Designing a minibinder against a ribosomal subunit interface protein

The target is a ribosomal subunit interface protein, or possibly one domain of it. Its site is a mostly helical surface, a hydrophobic patch bordered by charges.

Target sequence: MQVIVESKNLEVTKAIREFAEKQARKLSKLSGRITRIRLFLETIPKKRNDPHANTVTYEVEVPGKNVVITSKAVDMYEAIVAATNTAARRMRKQFEKKITKRRSKIEEE

Starting binder, 66 residues: QNNSPESDRADIRWITVVIRRVRRRRARRAAAAGGNPSPEAREADRNDRDALRILIEILTKLLAAQ

Predicted complex (target, then binder):
């Protein structure tokens, strides 16, 4: 699984990069089918204490489909946490639906 | 890429704030669940626990470099 961290108008410190990469890698434990995760980090420097000032966009690549999640927060660490939590919930629900559909199809046959 | 000492100190300050905030969030979630959290609450707590572990690891590295 490949993890890519990108930014446009943010200095990505070693601490931010390490946190983002490690947070993203925990998603691989939810599914072995994830092939790539891209994180896009953006900050709007003119807005202090704005709960929307920091944006993290997760692109989670799974064979046959990509999942895109965007979260905003007052600081970049919280934005990364929020985006990771949302992505995990989204993927867990999708995998649960897939398993249920397979079971129902088998039972009908 | 190495960051400046000022950048490292700013990261230490922000990570410390985030750690405190995440711990408080976990405590509030646990209190609201009353000892029987929903699957969604368990997932959220697991994610916060993992974030906390990573933040503490990074903070430890930054402090050791000071």
């Amino acid at each position: 699984m490949q993890v890519i961290v990108e930014s446009k108008n943010l200095e990505v410190t070693k601490a931010i990069r390490e946190f983002a990469e490690k947070q993203a890698r925990k998603l691989s434990k939810l599914s072995g089918r994830i092939t790539r995760i891209r994180l896009f980090l953006e900050t709007i420097p003119k807005k202090r204490n704005d709960p929307h000032a920091n944006t993290v966009t997760y692109e989670v690549e799974v064979p046959g489909k990509n999942v895109v999640i965007t979260s905003k927060a007052v600081d970049m660490y919280e934005a990364i946490v929020a985006a990771t939590n949302t992505a995990a919930r989204r993927m867990r629900k999708q995998f649960e639906k897939k398993i249920t559909k397979r079971r129902s199809k088998i039972e009908e046959e | 890429q190495n960051n400046s000492p000022e950048s490292d100190r700013a990261d230490i300050r922000w990570i410390t704030v985030v750690i405190r905030r995440v711990r408080r969030r976990r405590a509030r979630r646990a209190a609201a669940a009353g000892g029987n959290p929903s699957p969604e609450a368990r997932e959220a707590d697991r994610n916060d626990r993992d974030a906390l572990r990573i933040l503490i690891e990074i903070l430890t590295k930054l402090l050791a470099a000071q």

The binder's first helix meets target T13, A15, D75, Y77 and E78. Its second covers target F19 and reaches E18, K22, K26, N85 and R92. All structures and binding outcomes here are computed, not measured. Each mutant alters the running best, initially this starting binder.

Problem: What is the predicted net effect of I15K/N47K on binding?

Solution: A large loss, with no reliable pose. Binder I15 rests against target Y77, and binder N47 hydrogen-bonds to target K26 and N85. One lysine puts charge on a hydrophobic contact and the other faces a like charge, so either could be responsible.

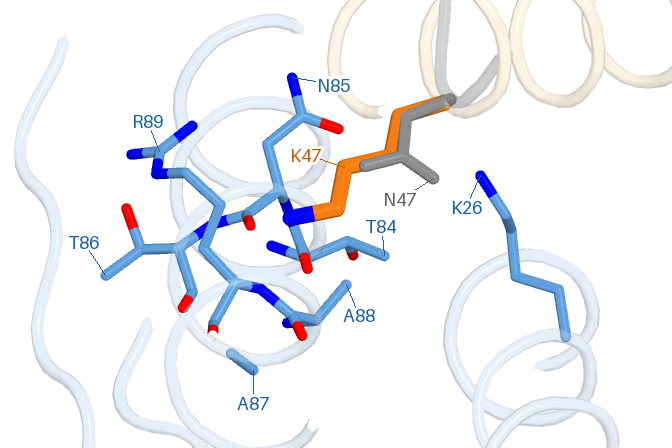
N47K laid onto the earlier pose near target K26, N85 and R89, with the old side chain gray, the new orange and the target blue. In every panel, a dashed line is a polar contact in that particular model; a bond that most other predictions lack is treated as absent in the text.

Problem: Which is predicted to bind more tightly, N3D/D50Y/A51L or the running best?

Solution: The running best, by far; the mutant cannot be placed with confidence. Binder N3 only grazes target K14, but D50Y removes a salt bridge to target K26, and A51L may crowd target F19.

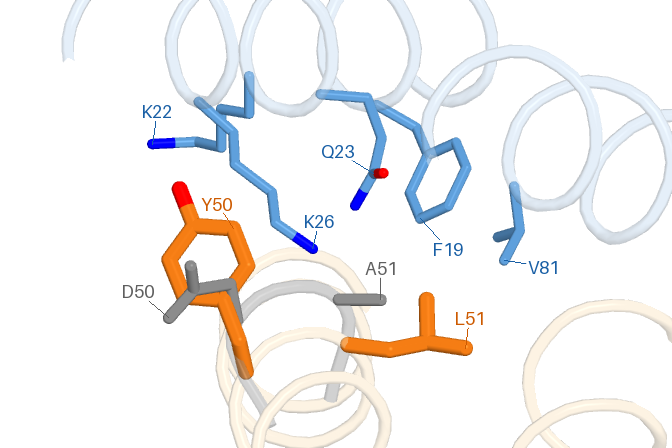
A51L and D50Y near target F19, K22, Q23 and K26.

Problem: After A41E, how well is the binder expected to bind?

Solution: About as well as before, so the running best stays. Neither side chain at this second-helix position keeps contact with the target. Binder A51 slips off target F19 without apparent cost.

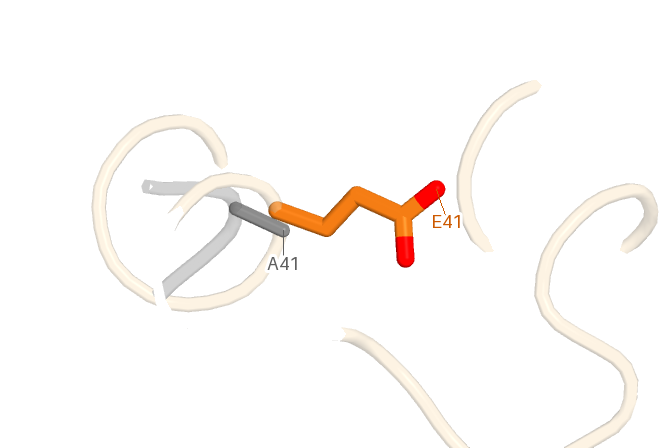
A41E, with no target residue close enough to draw.

Problem: What net effect is predicted for V18Y/I54Q/I58H?

Solution: A large loss, leaving the pose uncertain. Binder V18 touches target Y77, while binder I54 and I58 cover target F19 and its neighbors. Added bulk and polarity probably spoil this hydrophobic fit.

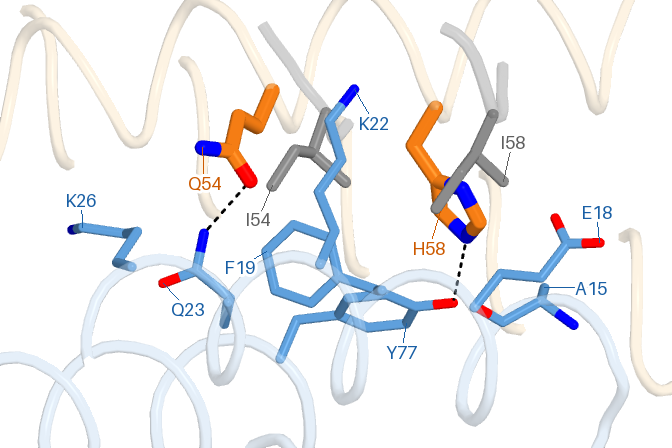
I58H and I54Q near target A15, E18, F19 and K22.

Problem: Compare E43L/L55F with the running best: which should bind more tightly?

Solution: The running best is predicted to. Binder F55 keeps leucine's contacts with target F19 and Y77 and adds V81. Binder L43 lies against target R89, giving up glutamate's salt bridge to R92. The extra packing may not repay that loss, or the ring may fit poorly.

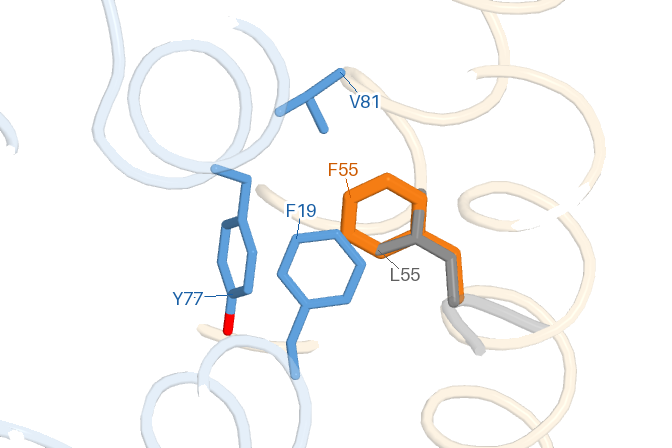
L55F with target F19, Y77 and V81.

Problem: After L55K/E57Q, how does predicted binding fare?

Solution: Far worse, and no dependable pose emerges. Binder L55 sits against target F19 and Y77, where burying a charge is probably costly. E57Q removes both a salt bridge to target K22 and a like charge near target E18.

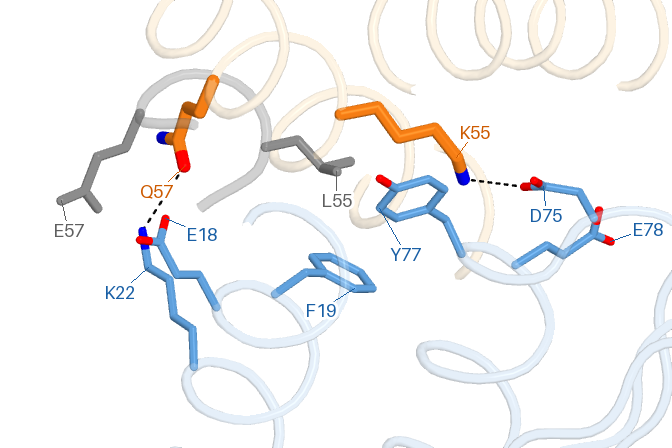
L55K and E57Q near target E18, F19, K22 and Y77.

Problem: What is the net effect of N3Y/N47Q/E57S on modelled binding?

Solution: A gain, making this the running best. Binder Y3, in a loop, leans on target K14, which also gains a salt bridge from binder D8. Binder W14 and I15 now reach target A15. Binder Q47 loses asparagine's hydrogen bonds, and S57 drops both the attraction to target K22 and the repulsion from E18. The credit cannot be divided from this mutant alone.

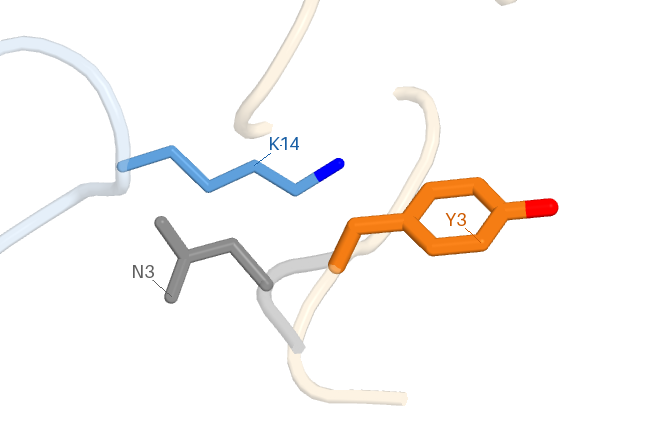
N3Y beside target K14, with the old binder laid onto the new pose.

Problem: Which is expected to bind more tightly, I15E/K61I or the running best?

Solution: The running best, by a wide margin; the mutant has no trustworthy pose. Binder position 15, now against target A15, again receives a charge, and K61I removes a salt bridge to target E18. Both plausibly hurt.

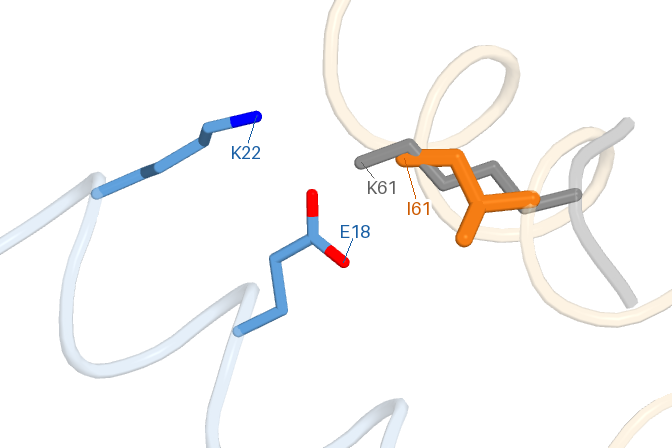
K61I laid onto the earlier pose near target E18 and K22.

Problem: After D8N/Q47N, how well should the binder bind?

Solution: Less well, the prediction says. Binder N47 recovers hydrogen bonds to target K26 and N85, but neutral N8 loses the salt bridge to target K14, and binder W14 and I15 leave target A15.

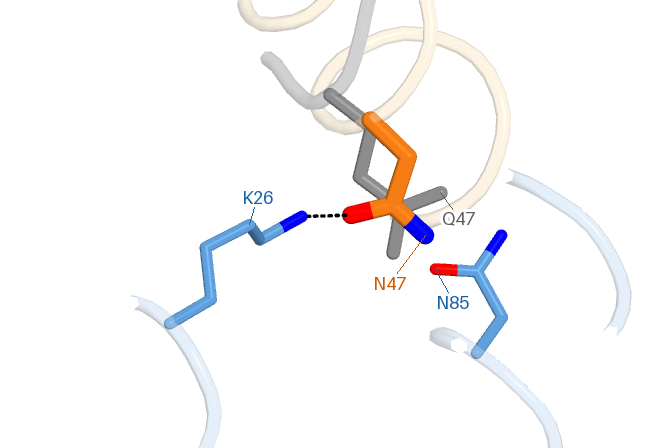
Q47N with target K26 and N85.

Problem: What net effect is predicted for Q47N alone?

Solution: A loss. Where glutamine only brushes target N85, asparagine packs against it and hydrogen-bonds to target K26. Yet binder W14 leaves target A15 and I16, and binder D11 loses its bond to the A15 backbone. A local gain seems to cost contacts elsewhere.

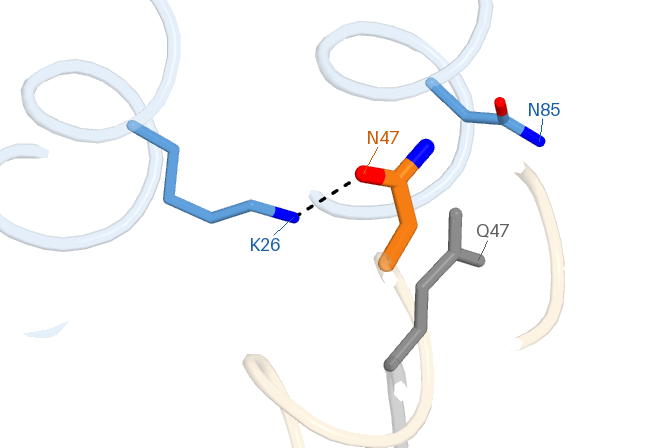
Q47N beside target K26 and N85.

Problem: Compare A51L/L55E with the running best: which is the tighter predicted binder?

Solution: The running best, by far, with the mutant's placement unresolved. Binder A51 and L55 both contact target F19 and Y77, a surface that probably suits neither extra bulk nor a carboxylate.

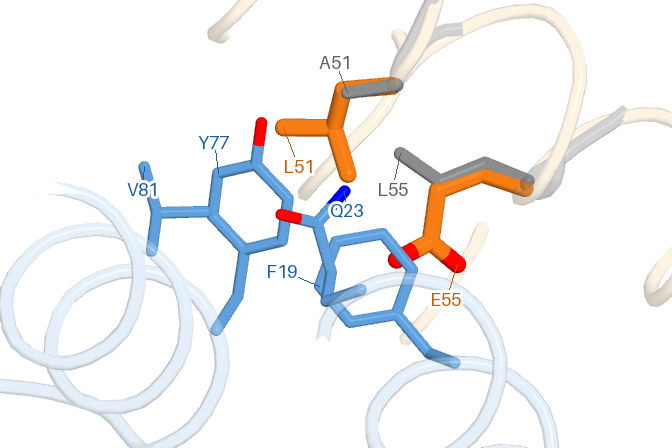
A51L and L55E laid onto the earlier pose near target F19, Y77 and V81.

Problem: After I15T/A51V/L62G, how good is the expected binding?

Solution: Much poorer, with no convincing pose. Threonine makes the binder's contact with target A15 smaller and more polar, and valine may crowd target F19 and Y77. Binder L62 scarcely reaches the target, but glycine could weaken its helix.

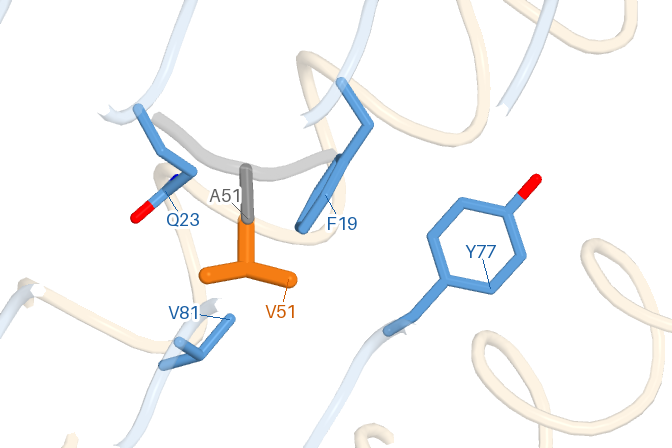
A51V near target F19, Q23, Y77 and V81.

Problem: What is the predicted net effect of Y3N/W14Q?

Solution: A gain, and this becomes the running best. Binder N3 merely grazes target K14, and Q14 keeps target Y77 while releasing tryptophan's contacts with A15 and I16. The pose shifts: binder D8 loses target K14, but binder I15 returns to target Y77 and binder E43 pairs with target R92. Shedding bulk may let the helices seat better, though neither mutation is isolated.

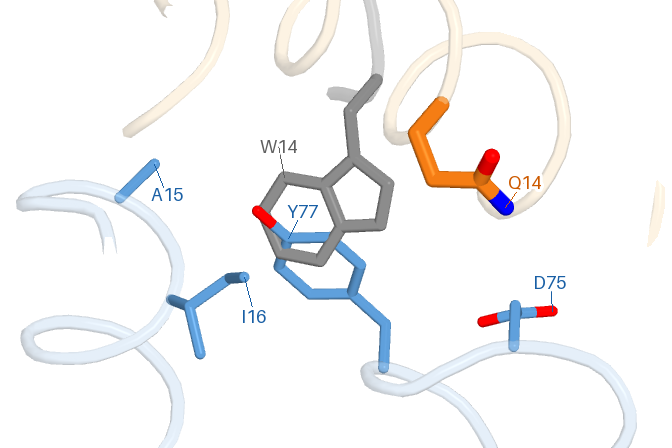
W14Q near target A15, I16, D75 and Y77.

Problem: Compare Q47N with this running best: which is predicted to bind more tightly?

Solution: The mutant, which is carried forward. Binder Q47 already hydrogen-bonds to target K26; the shorter asparagine keeps that bond and adds one to target N85. Unlike before, no contacts are lost elsewhere, which may explain why the same mutation now helps.

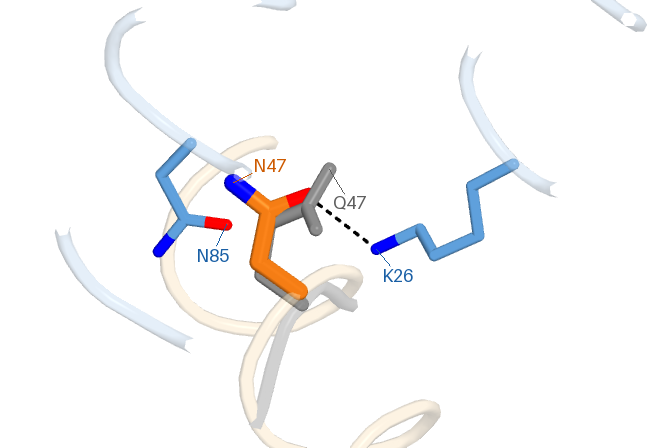
Q47N with target K26 and N85.

Problem: After I15V/R21H/I58V, how well is the binder predicted to bind?

Solution: Far less well. The binder's valines keep the same partners, target Y77 for V15 and A15, E18 and F19 for V58, but offer less surface. Binder H21 loses arginine's salt bridges to target D75 and E78, and binder L55 leaves target Y77. Lost charge pairing and looser packing may both contribute.

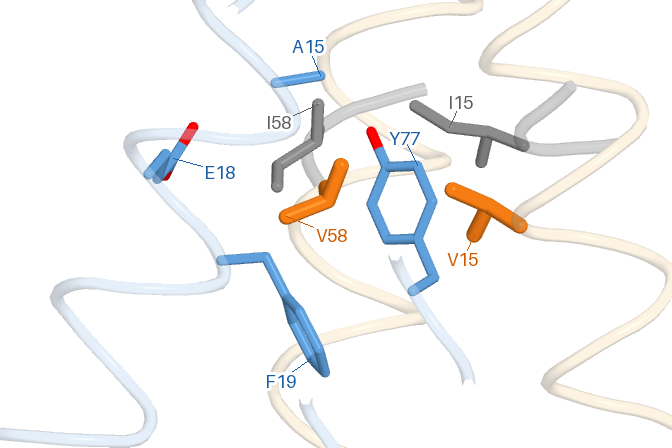
I58V and I15V near target A15, E18, F19 and Y77.

Problem: What net effect does I15T alone have on predicted binding?

Solution: A large loss. Threonine hardly reaches target Y77, and binder D11 loses its hydrogen bond to that tyrosine. This suggests that position 15 needs isoleucine's hydrophobic bulk, consistent with every other replacement there.

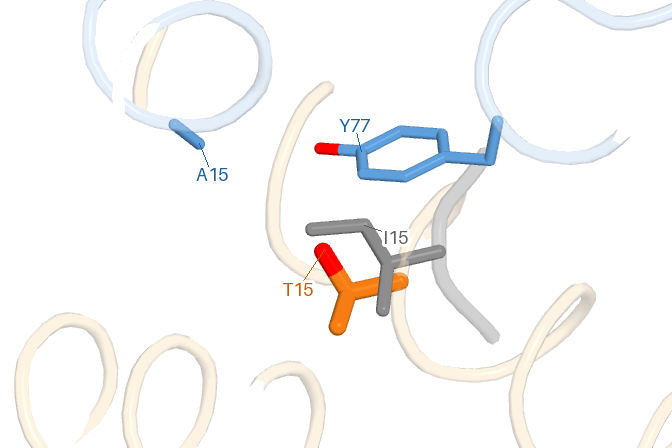
I15T near target A15 and Y77.

The overall best is the running best from the later Q47N mutant. It differs from the start only by W14Q/E57S, yet has a confidently modelled interface and is predicted to bind far better.

Final binder: QNNSPESDRADIRQITVVIRRVRRRRARRAAAAGGNPSPEAREADRNDRDALRILISILTKLLAAQ

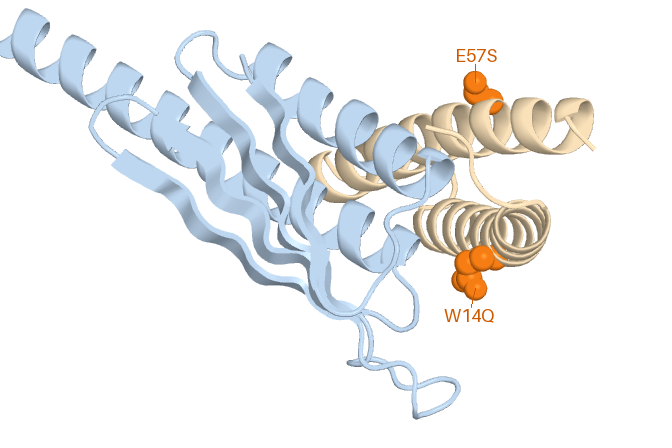
The final complex, target pale blue and binder pale orange, with side chains that differ from the start as orange spheres.

The predictions favor aliphatic side chains over target F19 and Y77: binder I15, V18, I54, L55 and I58, with a small A51. The evidence is most direct for I15, since the others change only alongside further mutations.

Around this core, they favor complementary charges: binder R21 and R25 toward target E78, with R21 also reaching D75, and binder E43, D50 and K61 toward target R92, K26 and E18 respectively. Binder D11 hydrogen-bonds to target T13 and Y77. The best design has neutral polar residues at binder positions 14 and 57, and in its pose asparagine is preferred at 47, linking target K26 and N85. The predictions argue against putting charge or extra bulk in the core, shrinking I15, or giving up the salt bridges around it.